Designing an antibody against an archaeal MoaD/ThiS family protein

This site poses a problem of mixed chemistry. Aromatic and aliphatic side chains lie beside charged and polar ones, next to a tail ending in two glycines, which offer only backbone to grip. A binder has to cover the nonpolar surface without leaving polar groups buried and unpaired.

The target is a MoaD/ThiS family protein from a Candidatus Bathyarchaeota archaeon: MIMRVLFKFYGNLMNYFGEKASIEVEEGVTVQEALMKLKLVDGTPAYASIFVNTHLQMFIVFVSGKHADLNTRLKGENVEVTVLPPIMGG

The starting antibody Fv is: VH: QVHLVQSGAEVKEPGSSVTVSCKASGGSFSFYILSWVRQAPGQGLEWMGGIWFLKGLATSAQRFQGRVTFTADESTTTVYMDLSSLRSDDTAVYYCARMDFGGDDDDDYDFILGFDSWGQGTLVTVSS VL: EIVMTQSPATLSLSSGERATLSCRASRSVRKYLAWYQQKPGQAPRLLIYDASKLGTGFSARFAGSGSGTEFTLTISSLQSEDSAIYYCQQIDFDSPLTFGQGTKVEIK

Structure prediction before any mutation:
């Protein structure tokens, strides 16, 4: 079953994806699996150029407004996933 | 409706350390950044750093790295700021502040990016 | 570090006038700019977030606008209770969070 995931990004991730990105995935994939399906605005896979060098565990994740993590499984027809970087001081 | 209550004013000698506490009460369960902002007499606001409550992940502003530590006690909903090697230009009011991660309507999961709850402030005076 | 510059330093106006406060960022912060109102002896209050969204408990007389590097706070009809210092703040999580130096609004 195919579902739509709307990602919302903050911080430097917006330079790569804009404020929002939408993808279609199979119901039941994890947040991490859905993130790995993202492509940059030039069409290249985000995994190879961004997530390989980024500590995803440091990011704060929300699914439909509720705190979640990278292993949270996505359910429903449409879901919103928000990705915040940690506070980067100094 | 969250209330942030800070520990009382302190007078300190140069070279010593201070701990300021910030206890949250009231409000709905939510995920927060608890940040510290100080204000020297007659001066503007300065962000010192913060901590993701419940994750214990903390960041400090560069000018305070090595001198400031943020910790949290989940059982008491209290965050602590420890500032060491005090000097006279550390005299300031120290505020704790909460960044709210809830949207402002039910159909929008956007966050309020701003400090929407503040403690009453704690004056720390470092004698000369 | 993103430097936030506010102007003017002090704005003295009569009750009922329109106040315009400016805030400039040294590089783009997109829409992620907050404004705070601080009265003497009090903690700041969140007045505007996301450049233009009104904070809890504030009148629609306050309006924020702008994006990128240039932002404006407008008070459409200045009231005596609006006398305060106003701070802008950028919220770019990839940088230290920084405030402008403040604009003092005085009622003649």
């Amino acid at each position: 079953m195919i579902m739509r995931v709307l990602f919302k990004f903050y911080g430097n991730l917006m330079n790569y994806f804009g404020e929002k990105a939408s993808i279609e995935v199979e119901e039941g994939v994890t947040v991490q699996e859905a993130l790995m399906k993202l492509k940059l605005v030039d069409g290249t896979p985000a995994y190879a150029s961004i997530f390989v060098n980024t500590h995803l565990q440091m990011f704060i994740v929300f699914v439909s407004g509720k705190h979640a993590d990278l292993n949270t499984r996505l359910k429903g027809e449409n879901v919103e996933v928000t990705v915040l970087p940690p506070i980067m001081g100094g | 409706q969250v209330h942030l209550v800070q520990s009382g004013a302190e007078v300190k000698e140069p070279g010593s350390s201070v701990t300021v506490s910030c206890k949250a009460s009231g409000g709905s369960f939510s995920f927060y950044i608890l940040s510290w902002v100080r204000q020297a007499p007659g001066q503007g606001l300065e962000w010192m750093g913060g901590i993701w409550f419940l994750k214990g992940l903390a960041t400090s502003a560069q000018r305070f790295q090595g001198r400031v530590t943020f910790t949290a006690d989940e059982s008491t909903t209290t965050v602590y700021m420890d500032l060491s090697s005090l000097r006279s230009d550390d005299t300031a009011v120290y505020y704790c502040a909460r960044m709210d991660f809830g949207g402002d309507d039910d159909d929008d999961y956007d966050f309020i990016l701003g400090f929407d709850s503040w403690g009453q402030g704690t004056l720390v005076t470092v004698s000369s | 570090e993103i430097v936030m510059t506010q102007s003017p330093a002090t704005l003295s106006l009569s009750s009922g006038e329109r106040a315009t406060l400016s805030c400039r960022a040294s590089r783009s912060v997109r829409k992620y700019l907050a404004w705070y109102q601080q009265k003497p002896g009090q903690a700041p209050r969140l007045l505007i977030y996301d450049a233009s969204k009104l904070g809890t408990g504030f009148s629609a007389r306050f309006a924020g606008s702008g994006s990128g590097t240039e932002f404006t706070l407008t008070i459409s009809s200045l009231q005596s209770e609006d006398s305060a210092i106003y701070y802008c703040q950028q919220i770019d999580f990839d940088s230290p969070l920084t405030f402008g130096q403040g604009t003092k609004v005085e009622i003649k």

All structures here are models, and the effects on binding are computed estimates that no experiment has checked. Numbering is sequential along each chain. Antibody residues are marked VH or VL, and unmarked residues belong to the target. Each mutant is built on and compared with the running best, initially the starting design.

1. What does VH F111R + VL K31R do? Result: Predicted affinity decreases, and the starting design stays. VH Phe111, in CDR-H3, rests against Tyr10, Phe62, Thr82 and Leu84, while VL Lys31 forms a salt bridge with Glu19. The mutant cannot be placed reliably, but a charge on that largely nonpolar patch seems a likelier liability than exchanging one cation for another.

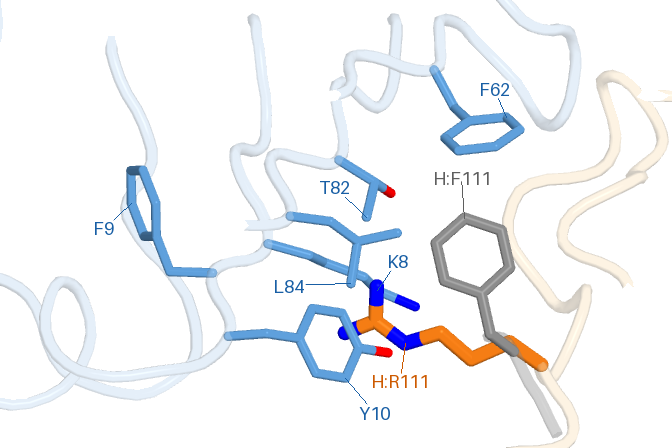
VH F111R overlaid on the earlier pose near Tyr10, Phe62, Thr82 and Leu84, with the old side chain gray, the new one orange and target residues blue. In every panel, a dashed line is a polar contact in that particular model; a bond that most other predictions lack is treated as absent in the text.

2. How does VH I33F + T59R + F111Y fare? Result: It is predicted to bind better and becomes the running best. VH Phe33 keeps the contact with Ile87. In CDR-H2, VH Arg59 hydrogen-bonds to the backbone of both Ile87 and Gly89, where threonine reaches only the first. A long hydrogen-bond donor plausibly suits the tail's carbonyls. VH Tyr111 keeps only Thr82 of its former partners, and the three effects cannot be separated.

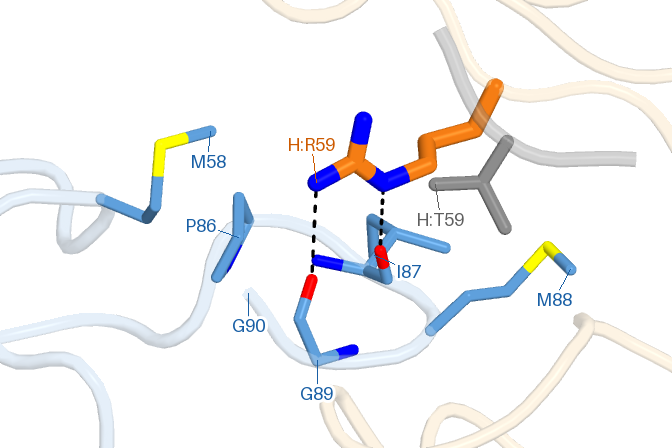
VH T59R beside the target's tail, Pro86 to Gly90.

3. What follows from VL R30K + F93Y + P96I? Result: The calculation strongly disfavors it and finds no dependable pose. In the running best, VL Arg30 touches Met14 and hydrogen-bonds to Asn15, VL Phe93 contacts Tyr10, Leu84, Pro85 and Ile87, and VL Pro96 meets Met88. An added hydroxyl and the loss of proline's rigidity may unsettle CDR-L3.

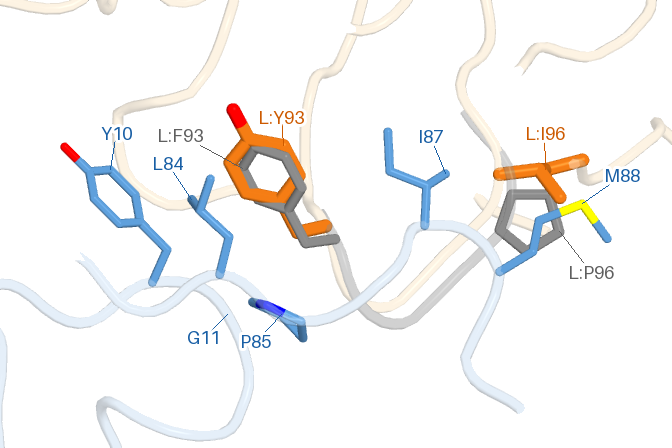
VL F93Y + P96I with Tyr10, Leu84, Pro85, Ile87 and Met88.

4. What is the effect of VH L57F + Y111D + L113R with VL D94G? Result: Predicted affinity decreases sharply, and the binding mode is uncertain. Charges replace the side chains covering Thr82 and Tyr10, probably at a high cost in desolvation. The mutant also enlarges VH Leu57 beside Met58 and Pro86 and removes the VL Asp94 side chain beside Gly11 and Asn12, so no single cause stands out.

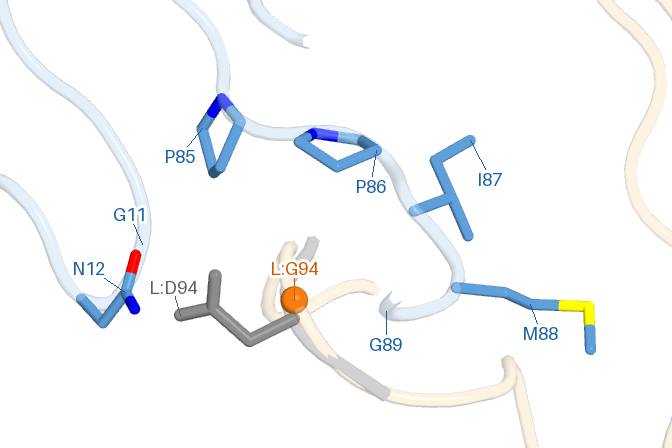
VL D94G near Gly11, Asn12 and Pro85.

5. How does VL F93G + P96D compare? Result: It is predicted to bind far more weakly, with no trustworthy pose. VL Phe93 supplies nonpolar contacts as well as backbone hydrogen bonds to Ile87 and Met88. Glycine removes the ring and may loosen that backbone pairing, while aspartate brings a charge to where VL Pro96 meets the nonpolar Met88.

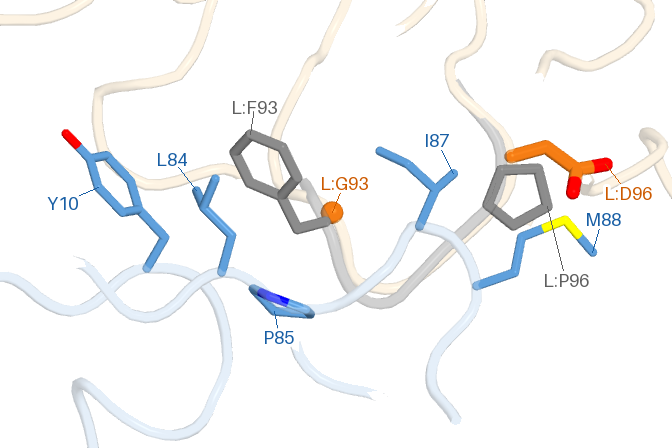
VL F93G + P96D overlaid on the earlier pose near Leu84, Pro85, Ile87 and Met88.

6. What happens with VH Y109L + VL L97A? Result: The pair is predicted to impair binding greatly. VH Leu109 still contacts Lys8, Ser64 and Glu80, but loses tyrosine's contact with Gly65 and its hydrogen bond to the Ser64 backbone. VL Ala97 touches Met88 instead of Ile87, which also loses framework residue VH Trp47. Shrinking these side chains appears to weaken two separate parts of the interface.

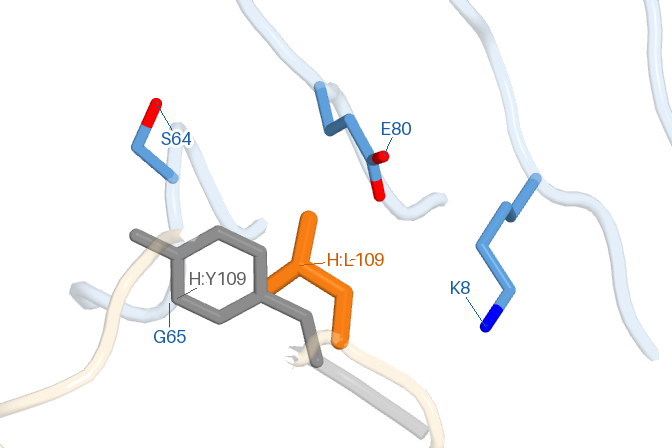
VH Y109L with Lys8, Ser64, Gly65 and Glu80.

7. What about VH L57F + R59Y with VL R30K + F93Y? Result: It is predicted to bind much worse, and its placement is unresolved. Tyrosine replaces the arginine that bonds to the tail's backbone, and the positions facing Met58, Asn15 and Leu84 change too. The VL pair also appears in mutant 3, which casts suspicion on it without isolating either substitution.

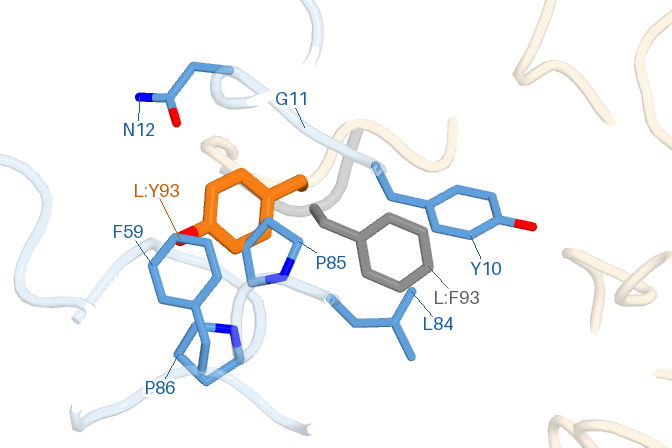
VL F93Y overlaid on the earlier pose near Tyr10, Leu84 and Pro85.

8. What does VH S28T + L54G + A58P + L113F do? Result: The calculation favors it, making it the running best. Only VH position 113 consistently touches the target, and its new ring could suit Tyr10 better than leucine does. The other substitutions might contribute through loop shape. VH Lys55 gains a hydrogen bond to the Gln57 backbone and VH Tyr111 reaches Phe62, although contacts with Met14 and Met88 are lost.

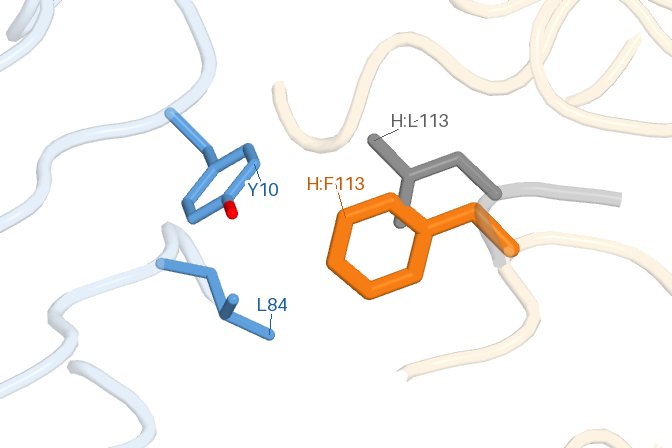
VH L113F beside Tyr10 and Leu84.

9. How does VH I112E + VL I91F fare? Result: Predicted affinity is essentially unchanged, so neither substitution is kept. These CDR3 positions make no lasting contact with the target before or after, which may be why a new charge and a larger side chain are tolerated.

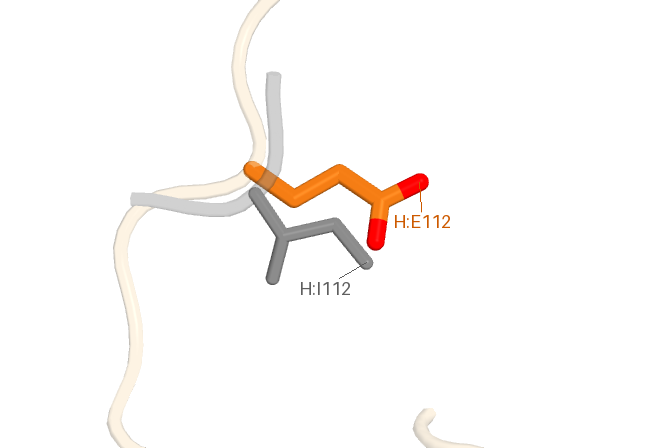
VH I112E, with no target residue close enough to be drawn.

10. What follows from VH F33V + L57F? Result: The mutant is predicted to bind more weakly. VH Phe57 adds Ile60 to the Met58 contact, but the smaller VH Val33 meets Met88 instead of Ile87. Ile87 gains VH Phe101 yet loses VH Trp47 and its hydrogen bond from VH Arg59. A less favorable seating of the tail may outweigh the added packing.

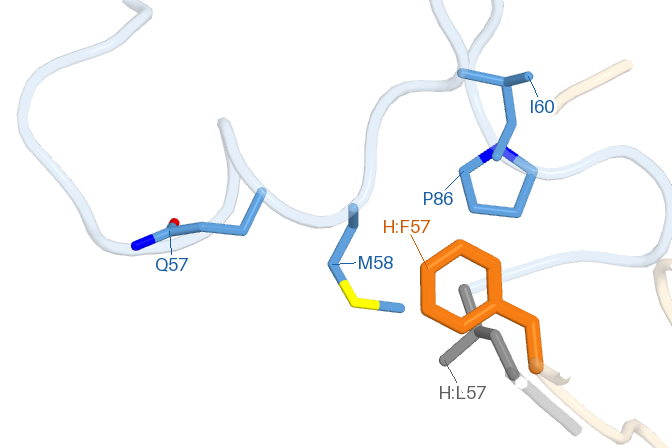
VH L57F with Gln57, Met58, Ile60 and Pro86.

11. What is the effect of VH G103S + Y111S with VL R30H + F93M? Result: This set is predicted to impair binding. VH Ser111 gives up tyrosine's contacts with Phe62, Gly65 and Thr82, and VL His30 loses the hydrogen bond to Asn15. VL Met93 holds Pro85 and Ile87 but loses Leu84 and the backbone bond to Met88. VH Ser103 only grazes the target, so those losses are the likelier explanation.

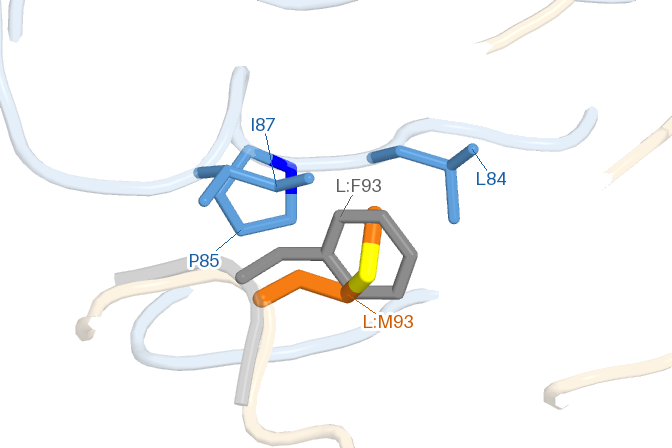
VL F93M against Leu84, Pro85 and Ile87.

12. How does VH F33A + R59T + Y111F compare? Result: It is disfavored by the calculation. VH Ala33 touches Met88 instead of Ile87, VH Thr59 lacks arginine's hydrogen bonds to the tail, and VH Phe111 trades its partners for Leu84. VL Phe93 also loses both backbone bonds to the tail. This near reversal of mutant 2 supports the value of those substitutions as a group.

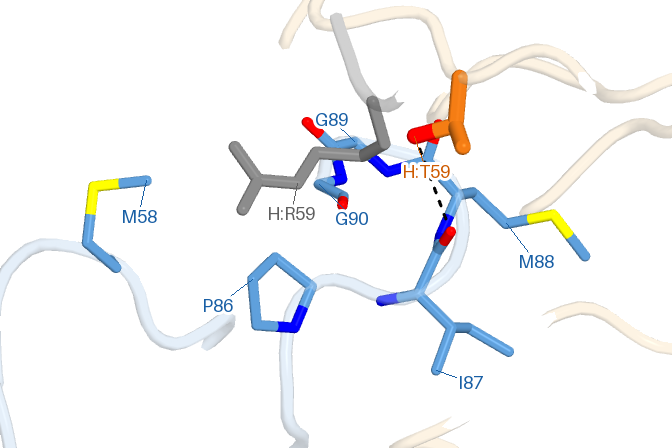
VH R59T beside the tail from Pro86 to Gly90.

13. What happens with VH K55R + R59G and VL D94E + P96T? Result: Predicted affinity decreases. VH Arg55 bonds to the backbone from Gln57 to Phe59, but VH Gly59 forfeits the bonds to Ile87 and Met88. VL Glu94 keeps only the Asn12 backbone bond, VL Thr96 moves from Met88 to Gly89, and VH Trp52 loses Pro86. New contacts, including some at Gly90, apparently fail to compensate.

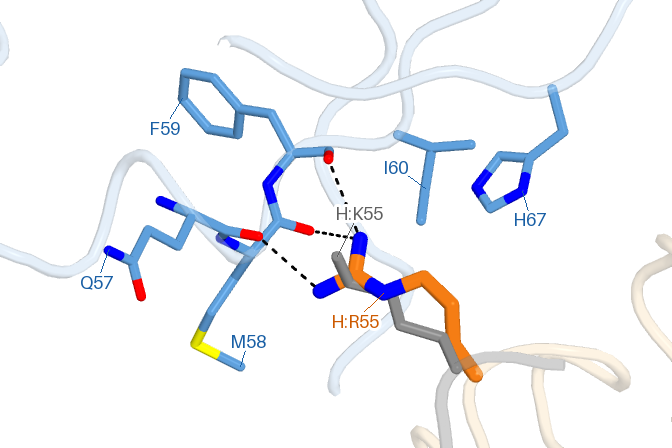
VH K55R with Gln57, Met58, Phe59, Ile60 and His67.

14. What about VH F101Q + Y111S with VL S95G? Result: The mutant is predicted to bind far worse and has no reliable pose. VH Phe101 covers Phe62 and Leu84, and VH Tyr111 also leans on Phe62. Replacing both rings with polar groups probably leaves this hydrophobic patch poorly covered. VL Ser95 merely brushes the tail, though glycine could make its loop more flexible.

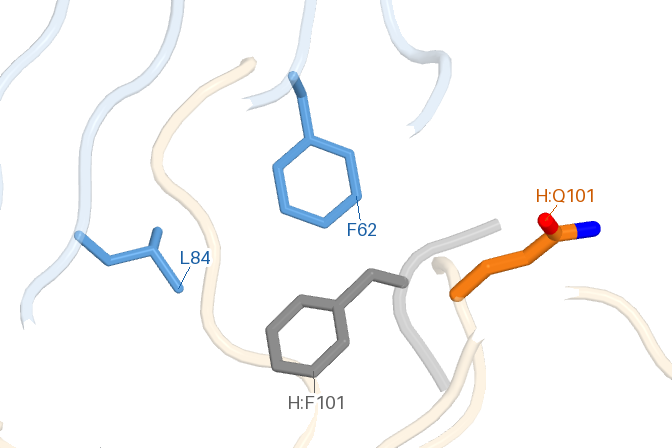
VH F101Q overlaid on the earlier pose beside Phe62 and Leu84.

15. What does VH W52H with VL Y32Q + D94N do? Result: A large decrease in affinity is predicted. VH His52 stays against Pro86 and Ile87 but no longer reaches Ile60, and VL Gln32 loses Tyr10. VL Asn94 keeps the Asn12 backbone bond with less packing, and VL Arg30 loses its bond to Asn15. Giving up two large rings on nonpolar surfaces is a plausible cause.

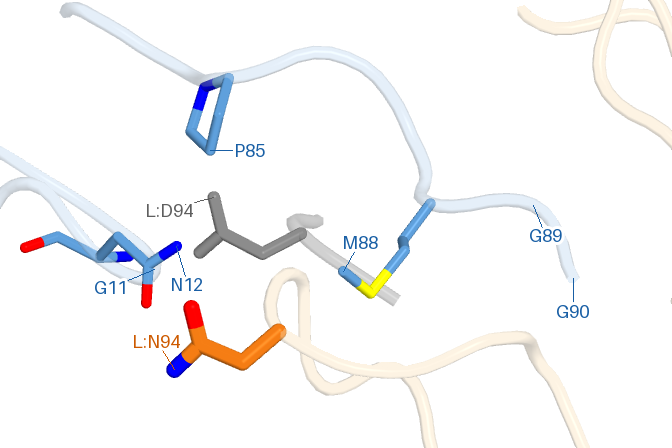
VL D94N near Gly11, Asn12 and Pro85.

16. How does VH L57R + VL D94R fare? Result: It is strongly disfavored by the calculation, which cannot settle on a pose. One arginine replaces the leucine against Met58. The other replaces a short acid that fits against Gly11, Asn12 and Pro85 and bonds to the Asn12 backbone. Bulk and positive charge may be a poor match at either spot.

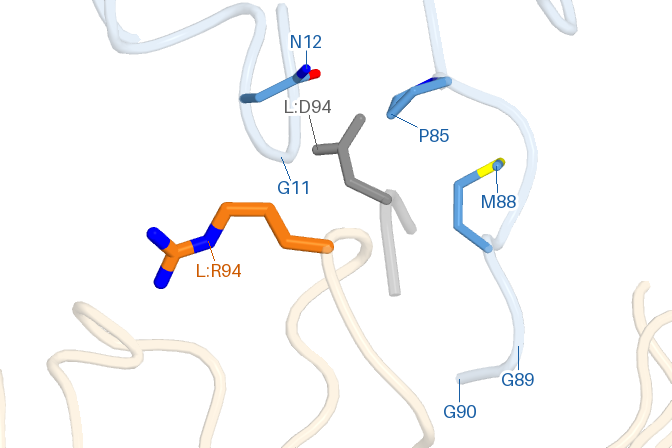
VL D94R near Gly11, Asn12 and Pro85.

17. What follows from VH F29S + I112E? Result: The pair is predicted to improve binding and becomes the running best. Neither position touches the target consistently before or after, so contacts do not explain the gain. VH I112E also occurs in the neutral mutant 9, but with a different partner, leaving the credit unassigned.

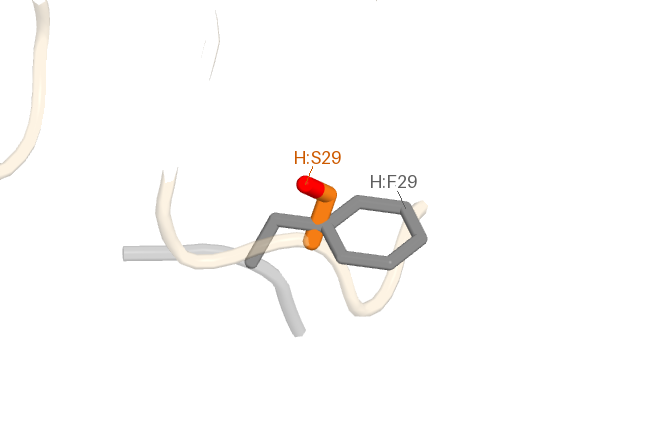
VH F29S, with no target residue close enough to be drawn.

The best design overall combines mutants 2, 8 and 17: VH S28T + F29S + I33F + L54G + A58P + T59R + F111Y + I112E + L113F, with VL unchanged. It is predicted to bind far more tightly than the starting design, and its interface is modeled with confidence.

Its sequence is: VH: QVHLVQSGAEVKEPGSSVTVSCKASGGTSSFYFLSWVRQAPGQGLEWMGGIWFGKGLPRSAQRFQGRVTFTADESTTTVYMDLSSLRSDDTAVYYCARMDFGGDDDDDYDYEFGFDSWGQGTLVTVSS VL: EIVMTQSPATLSLSSGERATLSCRASRSVRKYLAWYQQKPGQAPRLLIYDASKLGTGFSARFAGSGSGTEFTLTISSLQSEDSAIYYCQQIDFDSPLTFGQGTKVEIK

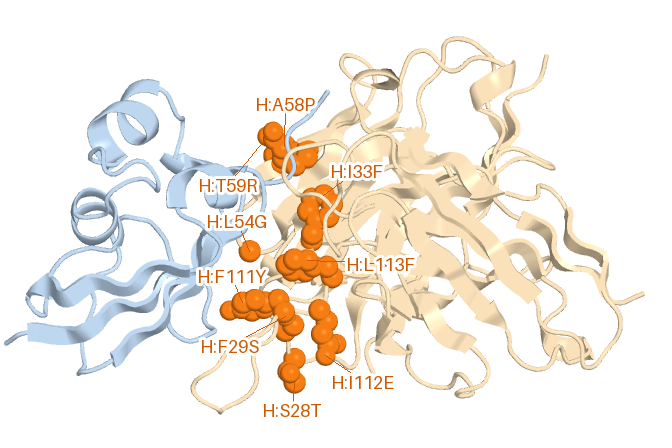
The whole final complex, with the target pale blue, the binder pale orange and side chains that differ from the start as orange spheres.

What does this target want? The predictions favor aromatic cover for its nonpolar face: VH Phe31 and Trp52 at Ile60, VH Phe101 and Tyr111 at Phe62, and VH Phe113 and VL Tyr32 at Tyr10, with the aliphatic VH Leu57 at Met58. They also favor holding the tail by both side chains and backbone. VH Phe33, VH Trp47 and VL Leu97 surround Ile87, VH Arg59 hydrogen-bonds to the backbone, and VL Phe93 combines packing with backbone pairing, near VL Pro96.

At the polar edges, the favored model pairs VH Asp108 and Asp110 with Lys8, VH Tyr109 with the Ser64 backbone, VL Arg30 with Asn15 and VL Asp94 with the Asn12 backbone. Every mutant combines substitutions, so these preferences remain inferences. The predictions argue against putting charges on the nonpolar face, shrinking its aromatic partners, replacing VL Phe93 or Asp94, and giving up the hydrogen bonds to the tail.